Interviewer: The target is an IS200/IS605 family transposase from unclassified Candidatus Dependentiae, possibly just one domain: MYSKLYYHVVWKTKNKEPNIKNEFKKDLYLYIGQIIKTKGWHLIAIGGIENHVHILVQIEPQNTVSDLVCKIKSNSSRFIKLNFDPNFAWQEGYGVLTIDRHSVKRIKNYILNQEEHHKINI

The starting binder is a nanobody: QVQLVESGGGLVQAGGSLRLSCAASRRSSRSYAMAWFRQAPGKEREFVAKIGYSSDTPTYGDSVKGRFTISRDKGKNTVYLQMDSLKPEDTAVYYCAAISIFYLGTDESKVDYWGQGTQVTVSS

The two are predicted to dock like this:
């Protein structure tokens, strides 16, 4: 089977609260990567700031973006609640765009540089 | 890498209380959830309690709910098990355990580091 299905997916914390704290952000991203790997999906990039997460992911034709997002949100909210912040919640909904394979490298770089794009000068 | 040292075990009469402590002898760059397991003679090791890295949302085994309390000293690698209303059935070796924060369950096969254990004996 030939399949090159790439998606750029974005979702936010409840009410855009900046509660993806630096204390656990790296652990959260690693955990999301493990969810994706365990489901047989392929994570190309993950990034974001305190109130949202971006991923670039490749999935199989039988998979849906809604199932991917549901699995990531439910497992990652439980991870954060059990280890760091019992009041943590994601906002309902997400954004998704298909990415052609020739744009994958550009979108990957955009996602990996999210903190730099939003950085506040001190 | 992580060494866990339990203390506070001993002999107590039924209905009494004990407080177990577990201190990490070495710090790790990784975050761990902390747990207690116990093993009575001739029995399989069973889950007692687990607490997350910096959360106050503990999980308990059914046989100890309402009687035992797990807590964690914030910013320190020390975890406690307060055992109240002790019964002879609570007699066991109690083990401190460090579990990756990435594993959210209670299966002992997922424990990364074990303490040596401390004996708790509850007499009638």
């Amino acid at each position: 089977m030939y399949s090159k299905l790439y998606y750029h997916v974005v979702w936010k914390t409840k009410n855009k609260e900046p509660n993806i704290k630096n204390e656990f952000k790296k652990d959260l991203y690693l955990y999301i990567g493990q969810i994706i790997k365990t489901k047989g999906w392929h994570l190309i990039a993950i990034g974001g700031i305190e109130n949202h997460v971006h991923i670039l992911v490749q999935i199989e034709p039988q998979n849906t973006v809604s199932d991917l997002v549901c699995k990531i949100k439910s497992n990652s909210s439980r991870f954060i609640k059990l280890n760091f912040d019992p009041n943590f919640a994601w906002q309902e909904g997400y954004g998704v765009l298909t990415i052609d394979r020739h744009s994958v490298k550009r979108i990957k770089n955009y996602i990996l540089n999210q903190e730099e794009h939003h950085k506040i000068n001190i | 890498q992580v060494q866990l040292v339990e203390s506070g075990g001993g002999l107590v009469q039924a209905g009494g209380s004990l407080r177990l402590s577990c201190a990490a002898s070495r710090r790790s760059s990784r975050s761990y959830a902390m747990a207690w397991f116990r093993q009575a003679p001739g029995k399989e090791r069973e889950f007692v309690a687990k607490i997350g890295y910096s959360s106050d949302t503990p999980t308990y085994g059914d046989s100890v709910k309402g009687r035992f309390t797990i807590s964690r000293d914030k910013g320190k690698n020390t975890v406690y098990l307060q055992m109240d209303s002790l019964k002879p059935e609570d007699t066991a070796v109690y083990y401190c355990a460090a579990i990756s924060i990435f594993y959210l369950g209670t299966d002992e096969s997922k424990v990364d580091y074990w303490g040596q254990g401390t004996q708790v004996t509850v007499s009638s």

Where do they meet?

Designer: On a largely helical patch of the target that includes D27, L30, Y31, Q34, R78, F79 and K81 through F84, with loop residues E23, D85 and P86 alongside. The binder uses mainly its CDR2 and CDR3 loops, and numbering runs sequentially along each chain. All structures and binding effects here are predictions, so experiments could disagree. Each variant is compared with the parent, the best design so far.

Interviewer: What does F102L do to the binder?

Designer: It comes out far behind in the prediction. In CDR3, F102 lies against the target's D27, L30, Y31, Q34 and F79, whereas the leucine variant cannot be placed reliably. A smaller side chain probably fails to cover that broad, partly aromatic surface.

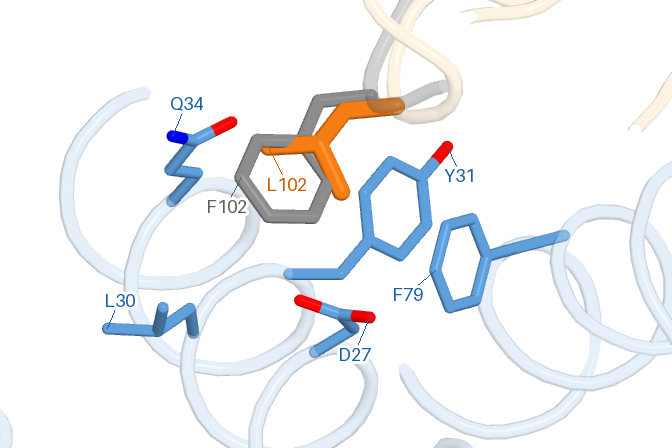
F102L overlaid on the parent's pose near target D27, L30, Y31, Q34 and F79, with the old side chain gray, the new one orange and target residues blue. Throughout, dashed lines are the polar contacts of just the one model drawn; the text goes by what most predictions agree on, which may be fewer bonds.

Interviewer: And S31M, in CDR1?

Designer: It is expected to hurt badly. The serine only grazes the target's D27, and with methionine no dependable complex emerges. A greasy chain may suit that acidic neighbor poorly.

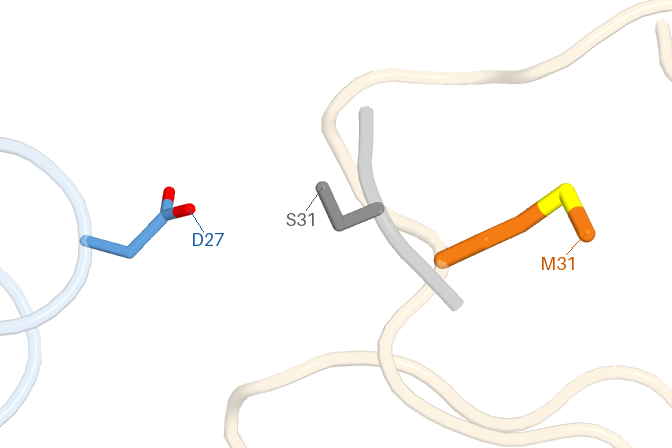
S31M overlaid on the parent's pose beside target D27.

Interviewer: How about S31N+S55D?

Designer: The pair is far inferior by the score, with an uncertain binding position. Besides replacing the serine near target D27, it alters CDR2's S55, which hydrogen-bonds to the backbone of target K81 and N83. Aspartate could be repelled by backbone carbonyls, but either mutation might be responsible.

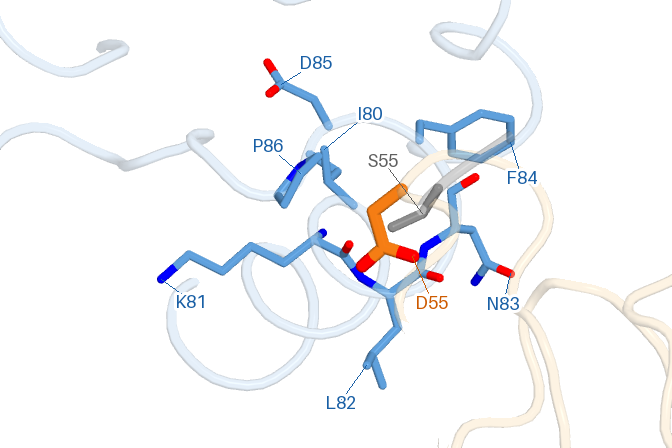
S55D overlaid on the parent's pose near target I80 through P86.

Interviewer: What happens with S54I?

Designer: It is expected to reduce affinity sharply. S54, in CDR2, makes two hydrogen bonds to the backbone of target N83, one through its own backbone. The isoleucine variant has no trustworthy placement, perhaps because a branched, nonpolar side chain disturbs this polar pairing.

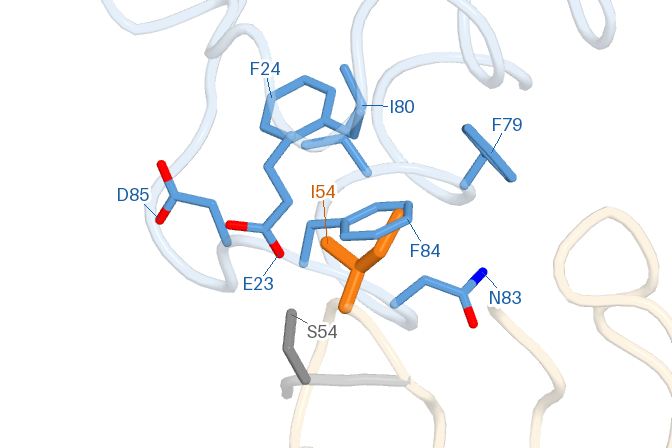
S54I overlaid on the parent's pose near target E23, N83, F84 and D85.

Interviewer: What about A33S+E108P?

Designer: This variant comes out ahead in the prediction and becomes the parent. In CDR1, A33 hardly reaches target N83, while serine hydrogen-bonds to it. CDR2 adjusts too: Y53 now rests against target N83, T57 against L82, and S55 trades its bond to the K81 backbone for one to L82. Position 108, in CDR3, makes no lasting contact either way, though proline might stiffen the loop. The gain cannot be assigned to one mutation.

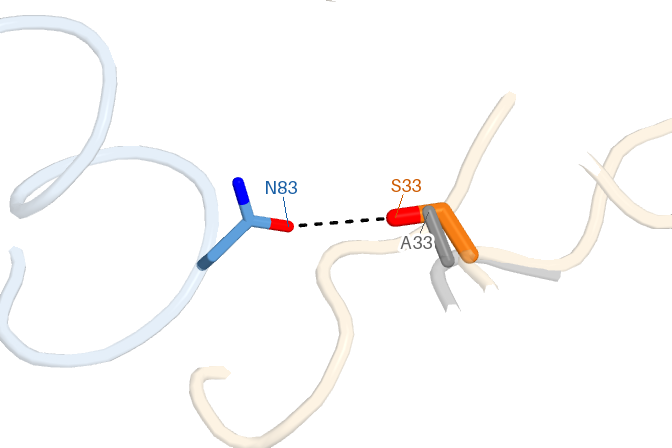
A33S beside target N83.

Interviewer: And T57V?

Designer: It is expected to enhance affinity, so it carries forward. The CDR2 threonine touches target L82 and, in this parent, hydrogen-bonds to the K81 backbone. Valine, similar in shape, gives up that bond but contacts both L82 and P86. Those nonpolar neighbors plausibly prefer a methyl to a hydroxyl.

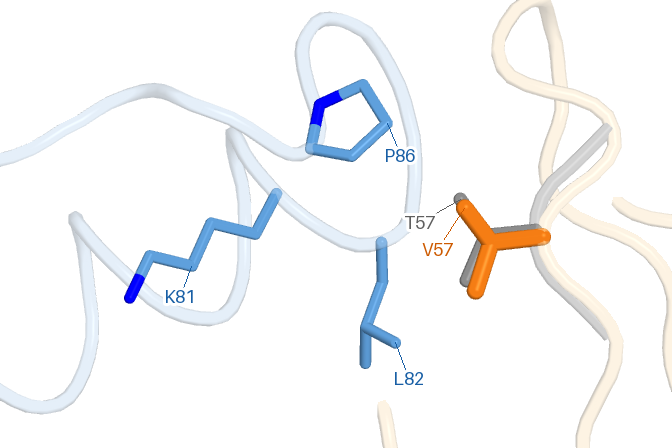
T57V with target K81, L82 and P86.

Interviewer: How does L104W fare?

Designer: It falls far behind in the prediction. L104, in CDR3, nestles against target Y31, R78 and F79, with a backbone hydrogen bond to R78. Tryptophan leaves the docking uncertain and is probably too large for the space.

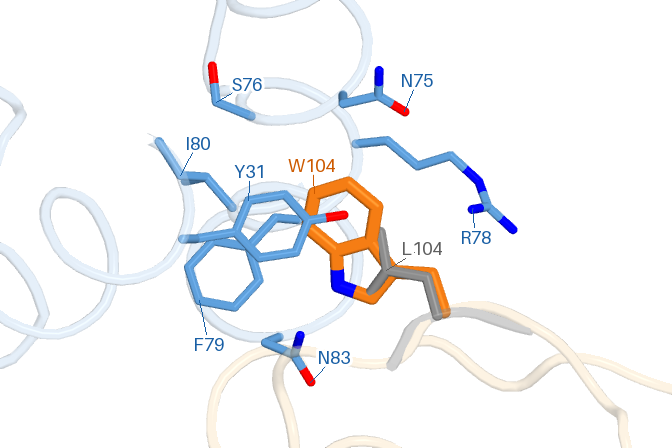
L104W overlaid on the parent's pose near target Y31, R78 and F79.

Interviewer: What does S31K do?

Designer: It is superior by the score and joins the parent. Where serine only brushes target D27, lysine forms a salt bridge with it, hydrogen-bonds to the E23 backbone and lies along F84. Methionine offers similar length without the charge, which suggests the positive tip matters, although that variant has an earlier parent.

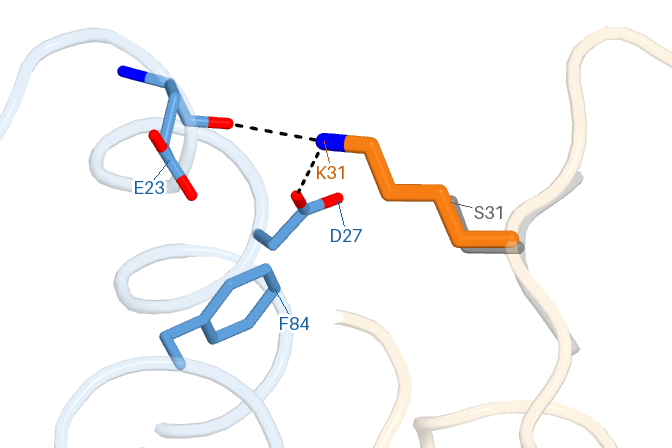
S31K with target E23, D27 and F84.

Interviewer: And Y53H, in CDR2?

Designer: It comes out about level in the prediction, so tyrosine stays. Tyrosine leans on target N83 and F84. Histidine keeps the F84 contact and makes a backbone hydrogen bond to N83, while the binder's S33 loses its bond to that residue. The exchanges may roughly cancel.

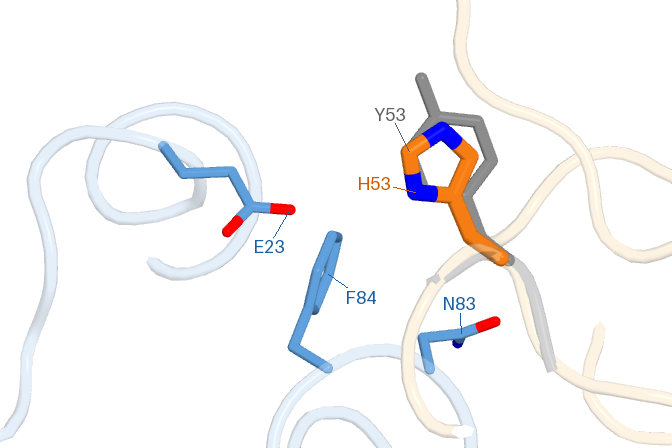
Y53H with target E23, N83 and F84.

Interviewer: What about S33T?

Designer: It is expected to leave affinity about the same and is not adopted. Both hydroxyl side chains hydrogen-bond to target N83, so the extra methyl seems tolerated. Elsewhere, the binder's K31 gains packing against target D27, and V57 loses touch with L82.

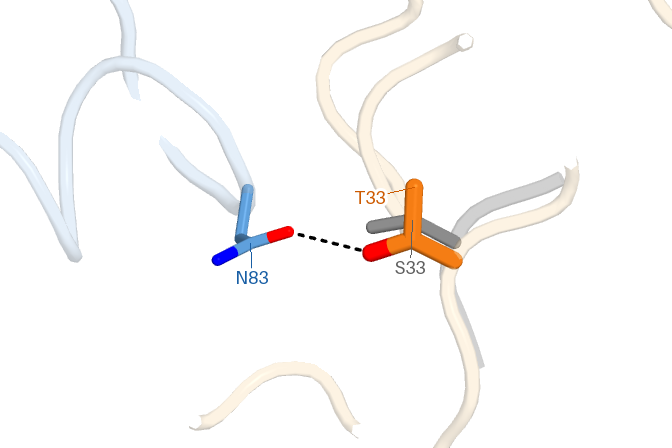
S33T beside target N83.

Interviewer: How does Y53Q compare?

Designer: It is inferior by the score. Glutamine barely reaches target N83 and F84, where tyrosine sits firmly, and the binder's V57 slips off L82. Since histidine holds level, a flat ring against F84 appears to be the useful feature.

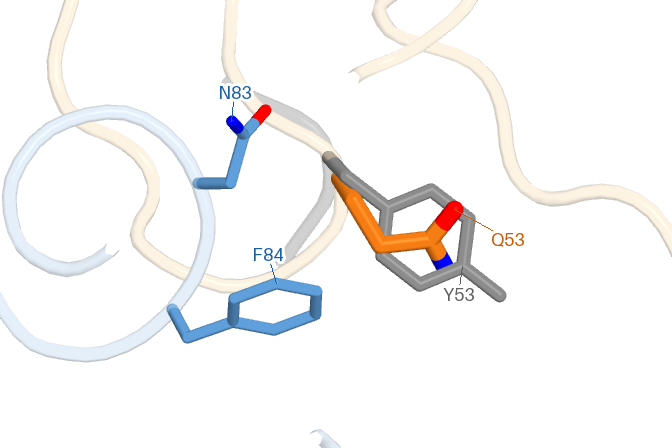
Y53Q with target N83 and F84.

Interviewer: And V57Y+L104E?

Designer: Together they are expected to hurt greatly. Tyrosine at 57 contacts target K81 and L82 instead of L82 and P86. Glutamate at 104 makes a salt bridge with target R78 but loses leucine's contacts with Y31 and F79. The binder's S55 regains its bond to the K81 backbone, while S33 and I101 lose theirs to N83. The salt bridge apparently cannot offset the losses, though the two mutations' effects are inseparable.

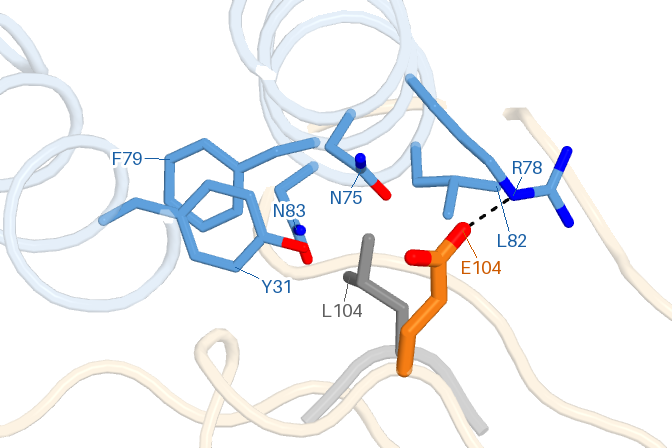
L104E near target Y31, R78 and F79.

Interviewer: What happens with L104Y?

Designer: It comes out far behind in the prediction. Leucine's fit against target Y31, R78 and F79 gives way to a complex that cannot be modelled with confidence. As with tryptophan, the likely problem is a bulky ring in a space suited to leucine.

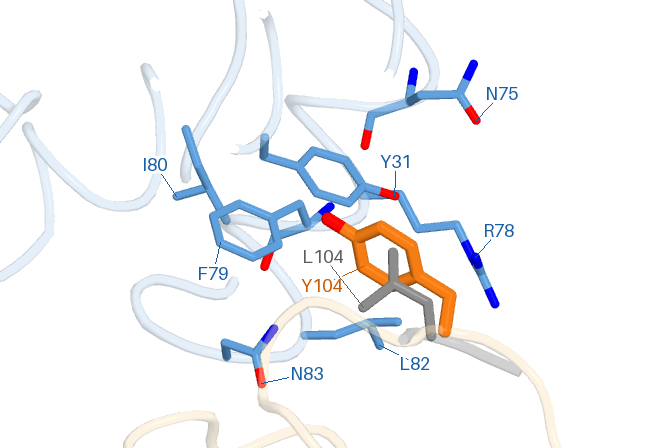
L104Y overlaid on the parent's pose near target Y31, R78 and F79.

Interviewer: How about K31Y?

Designer: It is expected to reduce affinity substantially. The binder's new tyrosine makes no stable contact, forfeiting lysine's interactions with target E23, D27 and F84. The binder's S54 picks up contact with F84 but loses one bond to the N83 backbone. This again points to the value of positive charge at 31.

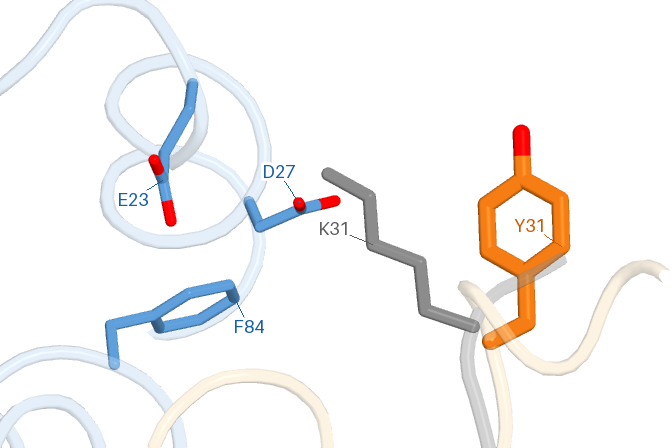
K31Y with target E23, D27 and F84.

Interviewer: And S54R?

Designer: It is roughly even by the score, so serine remains. In this parent, S54 hydrogen-bonds to target E23 as well as twice to the N83 backbone. Arginine keeps the backbone-to-backbone bond, drops the other bond to N83, forms a salt bridge with E23 and rests on F84. A large residue can therefore fit, which suggests that isoleucine's trouble is its branching or lack of polarity.

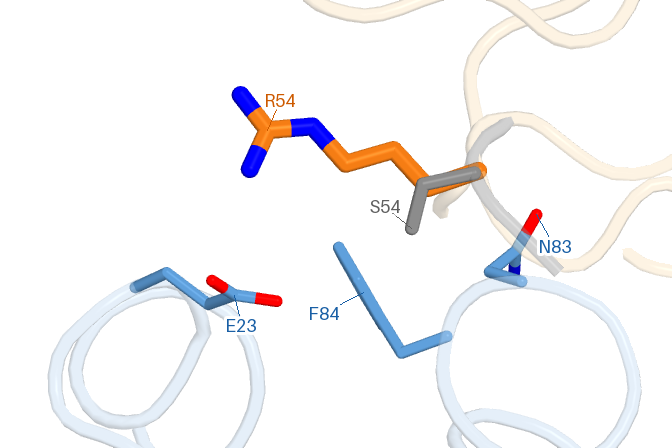
S54R with target E23, N83 and F84.

Interviewer: What does G52S+S55Y do?

Designer: It is far inferior by the score. Position 52, in CDR2, only skims target L82 and N83 with either residue. Tyrosine at 55 lies against target F84 and P86 but loses serine's hydrogen bonds to the L82 and N83 backbone. The binder's S54 gains contact with F84, and V57 leaves L82. The lost bonds are a plausible cause, although replacing glycine could also strain the loop.

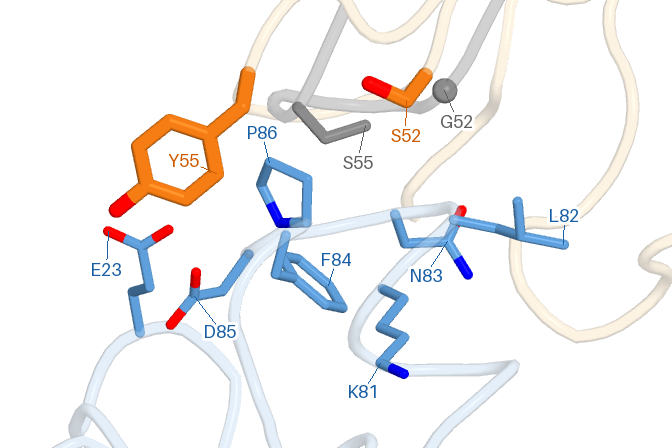
G52S+S55Y near target E23 and K81 through P86.

Interviewer: Which design is best overall?

Designer: The one carrying S31K+A33S+T57V+E108P. It comes out far ahead of the start in the prediction, with a confidently modelled interface. Its sequence is: QVQLVESGGGLVQAGGSLRLSCAASRRSSRKYSMAWFRQAPGKEREFVAKIGYSSDVPTYGDSVKGRFTISRDKGKNTVYLQMDSLKPEDTAVYYCAAISIFYLGTDPSKVDYWGQGTQVTVSS

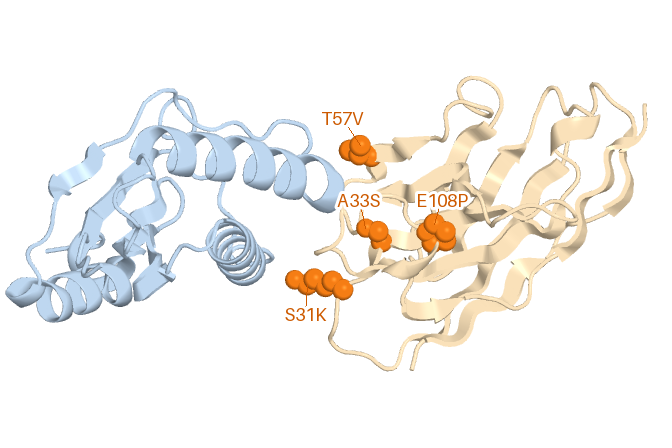
The whole final complex, with the target pale blue, the binder pale orange and side chains that differ from the start as orange spheres.

Interviewer: So what does this target want from a binder?

Designer: The predictions favor a hydrophobic CDR3 against the target's helices: phenylalanine at 102 and leucine at 104, both meeting target Y31 and F79. The binder's I101, never varied, adds contacts with target D27, F79, N83 and F84.

Around target N83, they favor a hydrogen-bonding network, with serine or threonine at binder position 33, serine or arginine at 54, and serine at 55, though replacements at 55 appear only in pairs. They also favor lysine at 31 for target D27, a ring at 53 for F84, and valine at 57 for L82 and P86.

They argue against leucine at 102, large aromatics at 104, methionine or tyrosine at 31, isoleucine at 54 and glutamine at 53. A new salt bridge alone is no guarantee: the one accompanying a predicted gain here is added while the existing packing and hydrogen bonds stay in place.